# Nanobody mutations against PhoU

The target is the phosphate-specific transport system accessory protein PhoU from Actinomycetes.

Target sequence: MERMRTVYREQMDNLAHSLIVMCDRVGSMHKLANKALFEADLVSAETVLSQIDSLEDLRQDAEQRAFELLAREAPVAGDLRQIVSGLYIVEDISRMGALSVHIANVARRRHPNKALPEPVEGFFREMAAVSEQMTHETRQVLIDYNVDQALALDKTDDSIDDIHQHLFTLTNDDNWPHTPAQTVDVTLLSRFYERYADHAVEVAARIVYLATGYKRDVYLDKLEDERDQRSFNQRLQALERHLRM

Starting nanobody, numbered sequentially along the chain: QVQLQESGGGLVQAGGSLRLSCAASGRTLRRYIIGWFRQAPGKEREFVAAVRWSSGSTYYADSVKGRFTISRDNAKNTVFLQMNSLKPEDTAVYYCAGVPKKEYVGIEENYLYWGKGTQVTVSS

Co-folded model of the target and the binder:
């Protein structure tokens, strides 16, 4: 009885650890993909591509751990929520890895030239800096389940979305001076960074669900309702003090 | 899910100013970009300005940059379009519209919610 329960808790901990390991691998792949893109660095691009199979192995191992827990342990309540959320997190992290591979492939196809035209390079350097920070913050949220930090990723994502909007406007401008091949690269890369950040936000949203029992949007509505009630109560208390005077 | 109601249109002299309001309702406004389009008689409807509800980030058509300012007030669920240095070519029906925050602000066809419009007339 106690020996089986210790094994169960170890398998739950192993699943949680698998998510952090995957996030670290993807974070390393993303940094190398960014380096490959900005420095036209073939070695970095090829290193990212060489990690495709090992990331797939990590994904399948995490999914197998989750399946075994579901099939053998009949998990209930919070443990069931954790295992199911873990499966969604595995998928989001896997997609972040695939997007990093796409970035590296653009860099590799254009080597030895840079893929990005010089006038737009600064926008992508900002998106890369933000997406790298978001990956780090996602990793920390997977460890500490900090709800406030998890919710903050949604605002951080707005920075990438704003740049993505601007690049769409630029590439559709009649005065856009770059070749169709360069325009395709800019358009695809812009979407890859936007999608990468979206998946990081979704990982954080899953942690909000695990920590609070509410989906992110429901939890945000609940916080707004609580803030509005506090503001009203404060105004009412101020009126009551005035009446006592 | 989102309802939009414009107000503040009217007649104004060239060089004057006018402020449009768009009252928005719905608990999911943080998922949307709220924008303004305008349509002059005999012309296609064109993008004017937009604001991302969640961050307050703003976007402008080139024809209005420096003259128009869009903003939103979270407490009042209202988007404002401050129009300064108005020109006769700004004469149009102005529409408030909403699009999911991941869509592009300048693509009219993607906007899901539309107000009824308010007339702005700039006389010379």

All structures and binding outcomes here come from computer prediction, not measurement.

## S to D at position 54

Q: The binder's S54, in CDR2, hydrogen bonds to the target's D158. What happens when it becomes D?

A: Predicted affinity decreases sharply, and the mutant has no reliable pose. A negative charge beside D158 probably turns attraction into repulsion. The starting design remains the baseline.

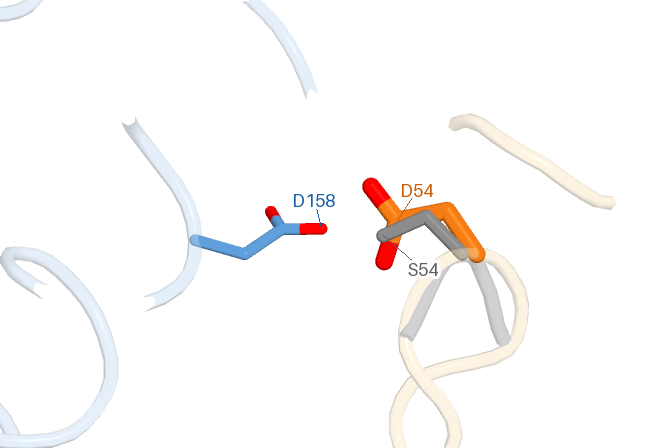
S to D at position 54, overlaid on the baseline's pose near D158, with the old side chain gray, the new one orange and target residues blue. Dashes in these pictures mark polar contacts in a single prediction; the discussion ignores those that don't recur across predictions.

## R to F at position 52

Q: R52 in the binder's CDR2 lies against the target's D158 and forms a salt bridge with D162. Can F take its place?

A: This mutant comes out far behind in the prediction, with its placement uncertain. An uncharged ring cannot make the salt bridge and likely suits this acidic surface poorly. R52 stays.

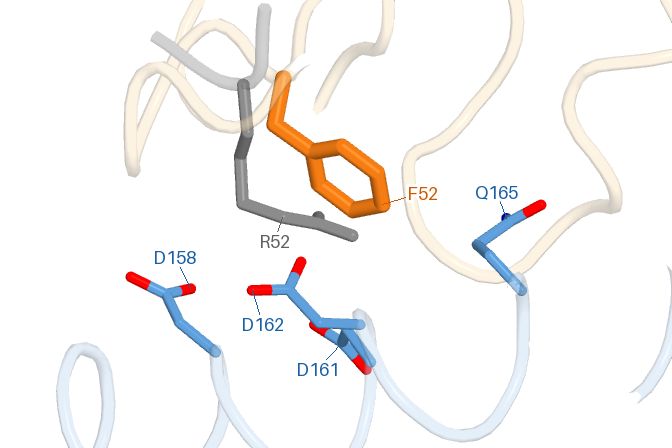
R to F at position 52, with the target's D158, D161, D162 and Q165.

## S to Q at position 55, Y to L at position 104

Q: The binder's S55 touches the target's D158. Y104, in CDR3, hydrogen bonds to the target's H164 and R191 and rests against H164 and F168. How do Q55 and L104 fare together?

A: Predicted affinity decreases, and neither is kept. Q55 still touches D158 and adds a hydrogen bond to D162, while L104 meets Q165 and F168 without hydrogen bonding. Losing the tyrosine's bonds may outweigh the gain, though this mutant cannot separate the effects.

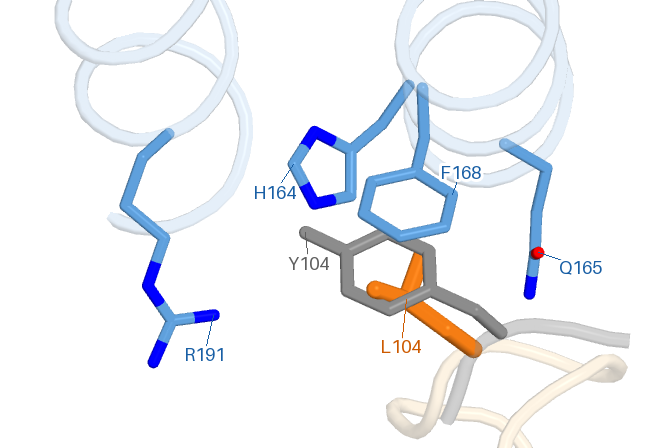
Y to L at position 104, with the target's H164, Q165, F168 and R191.

## R to Y at position 27, S to T at position 57

Q: In the binder, R27 of CDR1 forms a salt bridge with the target's D225, and S57 of CDR2 hydrogen bonds to D162. What do Y27 and T57 do?

A: The pair falls behind in the prediction, yields no dependable pose and is dropped. Tyrosine lacks the charge to pair with D225, and threonine's extra methyl could crowd D162, so either may be responsible.

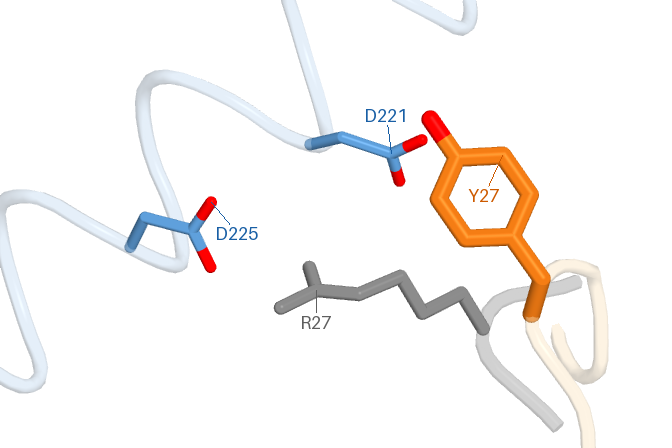
R to Y at position 27, overlaid on the baseline's pose near the target's D221 and D225.

## Y to T at position 104

Q: The binder's Y104 reaches the target's H164, F168 and R191. Can T, which also has a hydroxyl, stand in?

A: Predicted affinity drops steeply, and no trustworthy pose emerges. Threonine is probably too short to place its hydroxyl where tyrosine does or to cover F168. The baseline holds.

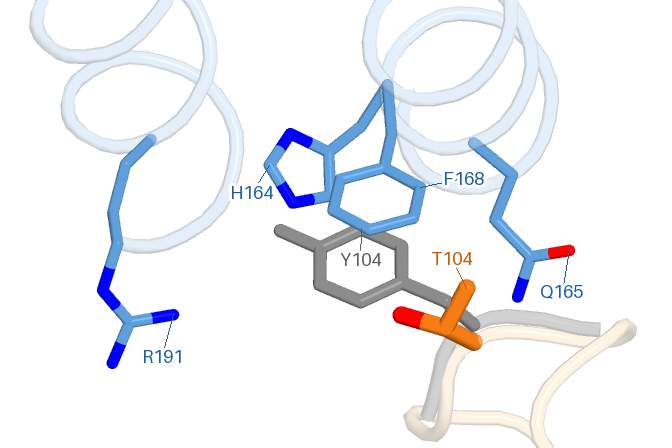
Y to T at position 104, with the target's H164, Q165, F168 and R191.

## Y to F at position 59

Q: Y59 in the binder's CDR2 hydrogen bonds to the target's D162 and leans on Q165. What if F removes its hydroxyl?

A: The mutant comes out ahead in the prediction and becomes the baseline. F59 keeps the Q165 contact and gives up the hydrogen bond. The contacts do not explain the gain, though with the binder's R52 and S57 already engaging D162, the hydroxyl may not repay the cost of shedding water.

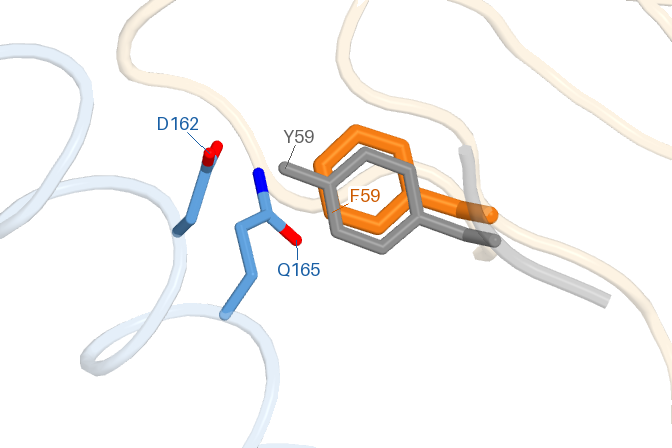
Y to F at position 59, with the target's D162 and Q165.

## Y to L at position 104

Q: With F59 in place, the binder's Y104 still contacts the target's H164, F168 and R191. How does L do alone?

A: Predicted affinity decreases, so Y104 stays. L104 touches Q165 and F168 but loses H164 and R191, and the binder's neighboring E103 loses its backbone hydrogen bond to Q165. Hydrophobic contact alone seems insufficient here.

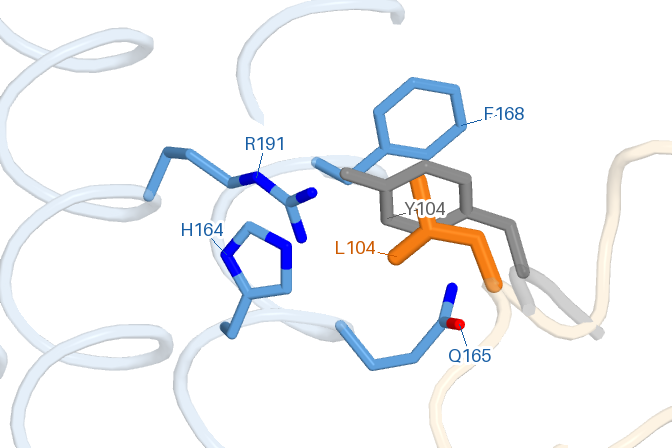
Y to L at position 104, with the target's H164, Q165, F168 and R191.

## G to R at position 106

Q: G106 in the binder's CDR3 has no consistent contact with the target. What follows from putting R there?

A: Predicted affinity increases, and R106 joins the baseline. It lies against the target's T169 and hydrogen bonds to it, apparently extending the interface. Its positive charge may also suit the acidic target.

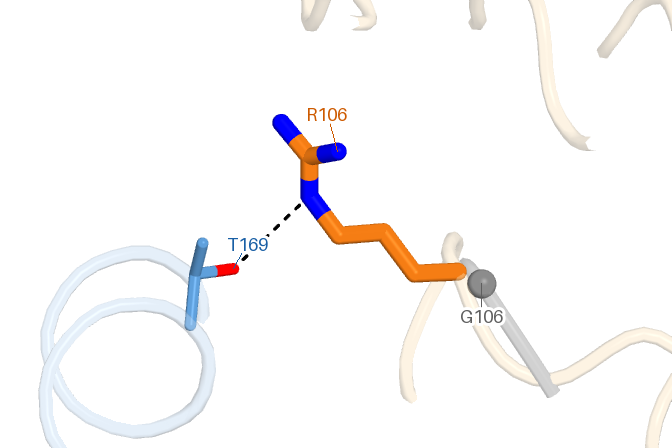
G to R at position 106, with the target's T169.

## S to R at position 54, Y to L at position 104

Q: The binder's S54 hydrogen bonds to the target's D158, and Y104 to H164 and R191. How do R54 and L104 compare?

A: They come out behind in the prediction and are discarded. R54 touches D154 instead of bonding to D158, and the binder's S55 and K101 also lose D158. L104 again meets only Q165 and F168. Leucine alone already lowers predicted affinity, so arginine's share is unclear.

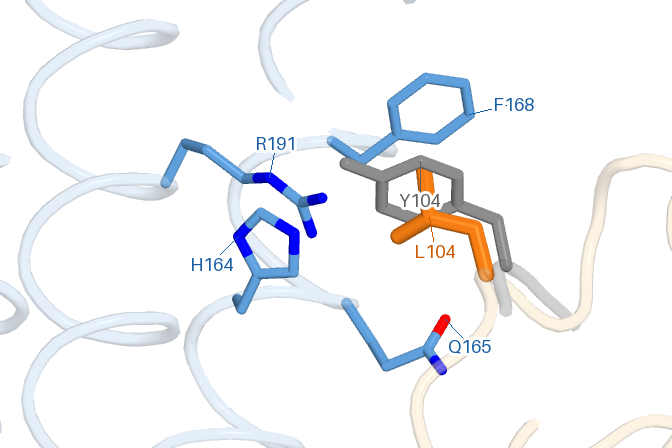
Y to L at position 104, with the target's H164, Q165, F168 and R191.

## Y to L at position 104, with R106 present

Q: The binder's Y104 retains its contacts with the target's H164, F168 and R191. What does L alone do on this baseline?

A: Predicted affinity decreases, and the baseline stands. L104 sits against Q165 and F168 with no hydrogen bonds. The nearby R106 does not appear to make tyrosine dispensable.

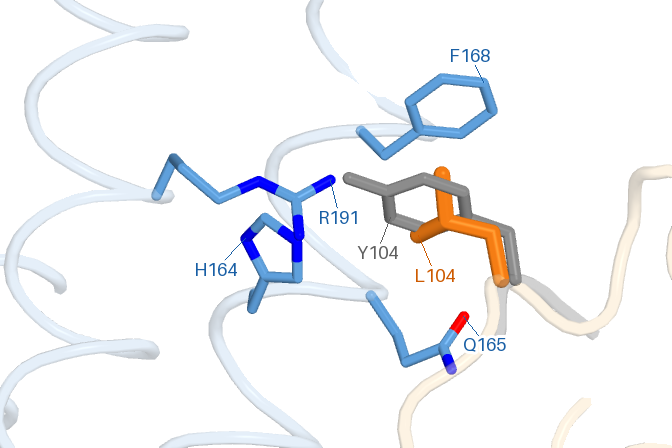
Y to L at position 104, with the target's H164, Q165, F168 and R191.

## Y to K at position 104

Q: What if long, positively charged K replaces the binder's Y104 among the target's H164, F168 and R191?

A: The prediction puts this mutant far behind, and it is dropped. K104 still hydrogen bonds to H164 and touches H164 and F168, but the bond to R191 disappears. Repulsion from R191 and the missing ring are plausible causes. Even an acidic target has spots that may disfavor positive charge.

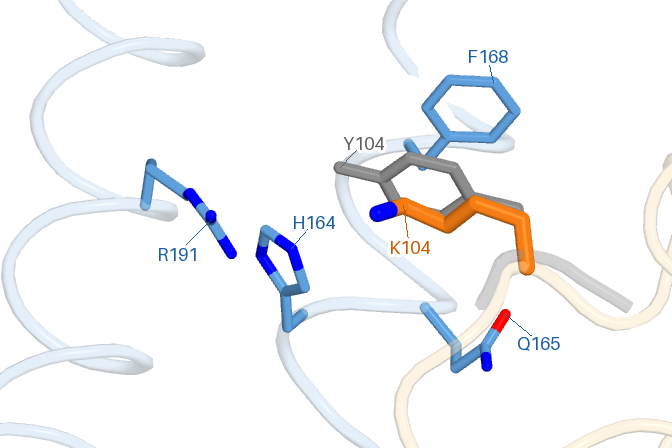
Y to K at position 104, with the target's H164, Q165, F168 and R191.

## S to R at position 54, E to G at position 103

Q: The binder's S54 hydrogen bonds to the target's D158, and E103 bonds through its backbone to Q165. What comes of R54 with G103?

A: Predicted affinity decreases greatly, and neither is kept. Yet R54 forms salt bridges with D154 and D158, bonds to D154's backbone and touches K155, while G103 keeps the Q165 bond. The binder's R52 gains salt bridges to D158 and D161, but R30 loses D217 and S55 loses D158. Bulky arginine may shift the binder, or glycine may loosen CDR3; the contacts do not settle which.

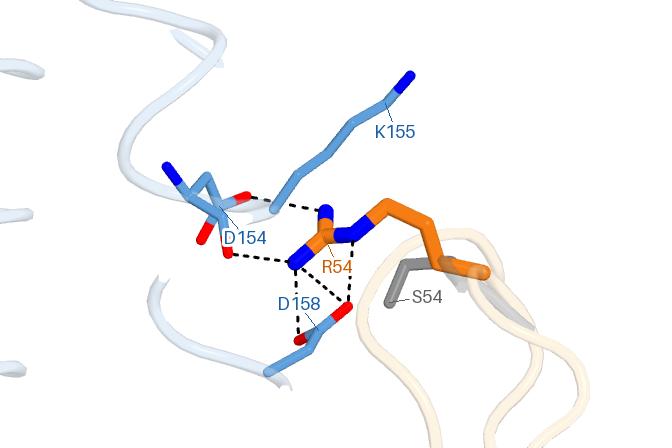
S to R at position 54, with the target's D154, K155 and D158.

## T to G at position 28, P to K at position 100

Q: Neither T28 in the binder's CDR1 nor P100 in CDR3 touches the target consistently. What happens with G28 and K100?

A: The pair comes out ahead in the prediction and forms the new baseline. G28 grazes the target's D221 and E224, K100 makes no lasting contact, and the binder's R31 gains a salt bridge with D221. Glycine may let CDR1 settle better, and lysine may add long-range attraction, but neither effect is isolated.

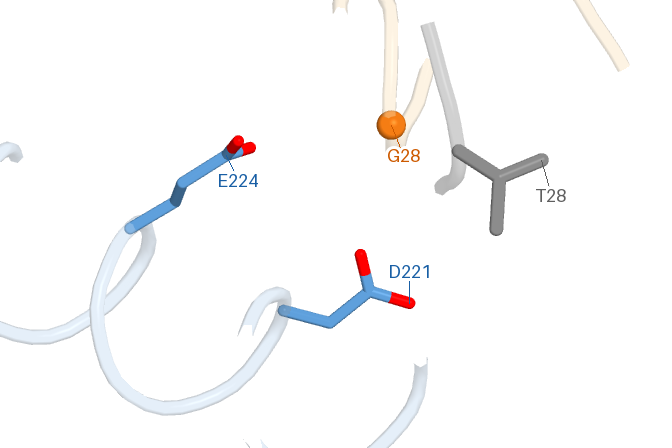
T to G at position 28, with the target's D221 and E224.

## G to T at position 28, Y to L at position 104

Q: The binder's G28 brushes the target's D221 and E224, while Y104 engages H164, F168 and R191. How does restoring T28 alongside L104 turn out?

A: Predicted affinity falls a long way, and the baseline holds. T28 has no stable contact, and L104 meets only Q165 and F168. The binder's R27 loses contact with D221, while R31 picks up D217. The drop exceeds those for leucine alone on earlier baselines, hinting that glycine matters.

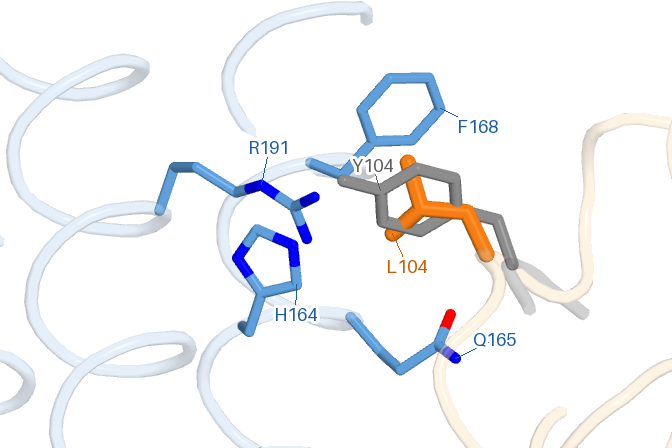
Y to L at position 104, with the target's H164, Q165, F168 and R191.

## G to F at position 28

Q: The binder's G28 only skims the target's D221 and E224. What does a large F do there?

A: It comes out behind in the prediction, so G28 stays. F28 contacts D217, V218 and D221, and the binder's R31 and K102 gain contacts with D217 and D198, respectively. However, R27 loses D221 and its salt bridge to D225, and R30 loses its salt bridge to D217. The ring seems to disturb CDR1's charge pairing.

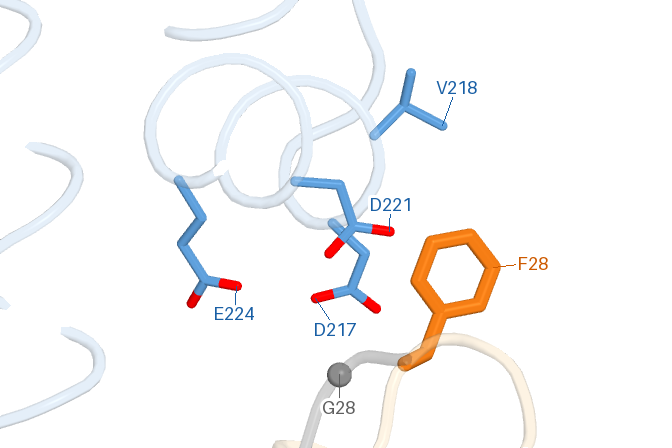
G to F at position 28, with the target's D217, V218, D221 and E224.

## F to N at position 59, V to F at position 105

Q: The binder's F59 and V105 both touch the target's Q165, and V105's backbone hydrogen bonds to it. What about N59 with F105?

A: Predicted affinity decreases sharply, and both are discarded. N59 has no regular contact, and F105 touches Q165 without the backbone bond. The binder's R30 and R31 lose salt bridges to D221, and R30 its bond to D217's backbone, although R31 gains a salt bridge to D217 and R52 one to D158. A poorer fit around Q165, from either mutation, may shift the whole binder.

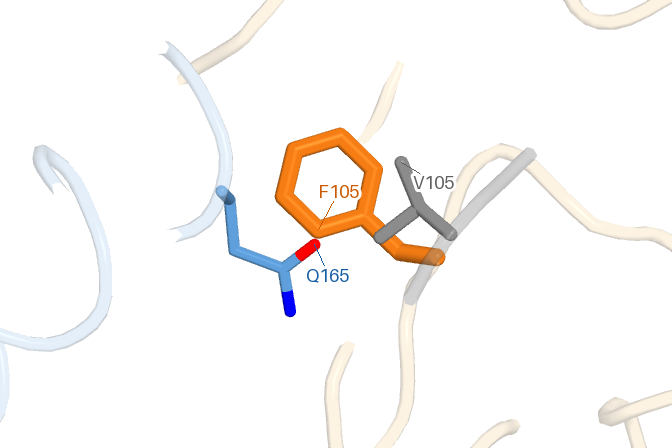
V to F at position 105, with the target's Q165.

## F to Y at position 59

Q: The binder's F59 rests against the target's Q165. What does restoring Y do on this baseline?

A: The mutant lands far behind in the prediction, so F59 stays. Y59 keeps Q165 and regains the hydrogen bond to D162, and the binder's R31 adds contact with D217. These contacts do not explain the loss, but the comparison favors phenylalanine in both directions.

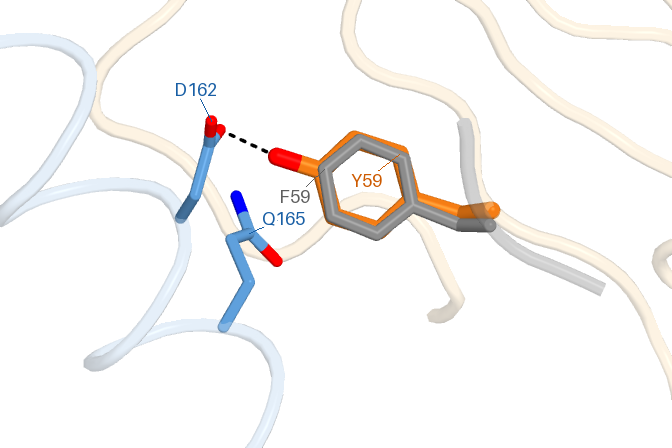
F to Y at position 59, with the target's D162 and Q165.

## The final design

The best design carries T to G at position 28, Y to F at position 59, P to K at position 100 and G to R at position 106. It comes out far ahead of the start in the prediction, with a confidently modelled interface.

Final sequence: QVQLQESGGGLVQAGGSLRLSCAASGRGLRRYIIGWFRQAPGKEREFVAAVRWSSGSTFYADSVKGRFTISRDNAKNTVFLQMNSLKPEDTAVYYCAGVKKKEYVRIEENYLYWGKGTQVTVSS

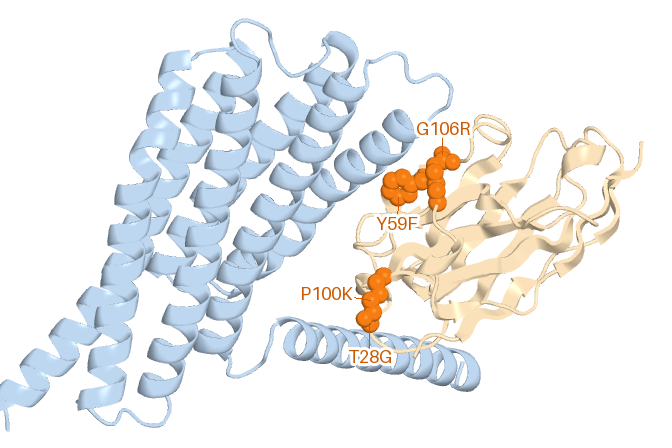
The final complex, with the target pale blue, the binder pale orange and the side chains that differ from the start as orange spheres.

## What PhoU wants from a binder

The predictions favor positive side chains facing the target's acidic helices. The binder's R27, R30 and R31 pair with the patch formed by D217, D221, E224 and D225. R52 pairs with D162, K101 with D154 and D158, and K102 with D157, D161, E194 and D198. Small serines at binder positions 54 and 57 hydrogen bond to D158 and D162.

Around the target's H164, Q165, F168 and R191, shape appears to matter more. The predictions favor tyrosine at binder position 104 and phenylalanine at 59, in a design where E103 and V105 bond to Q165 through their backbones and I107 touches F168. They also favor arginine at 106, reaching T169, and glycine at 28, introduced together with K100.

They disfavor aspartate at binder position 54, phenylalanine at 28 or 52, and leucine, threonine or lysine at 104. The binder's framework D62 remains near the target's like-charged D173, a possible but untested liability. Extra hydrogen bonds or salt bridges do not by themselves ensure higher predicted affinity.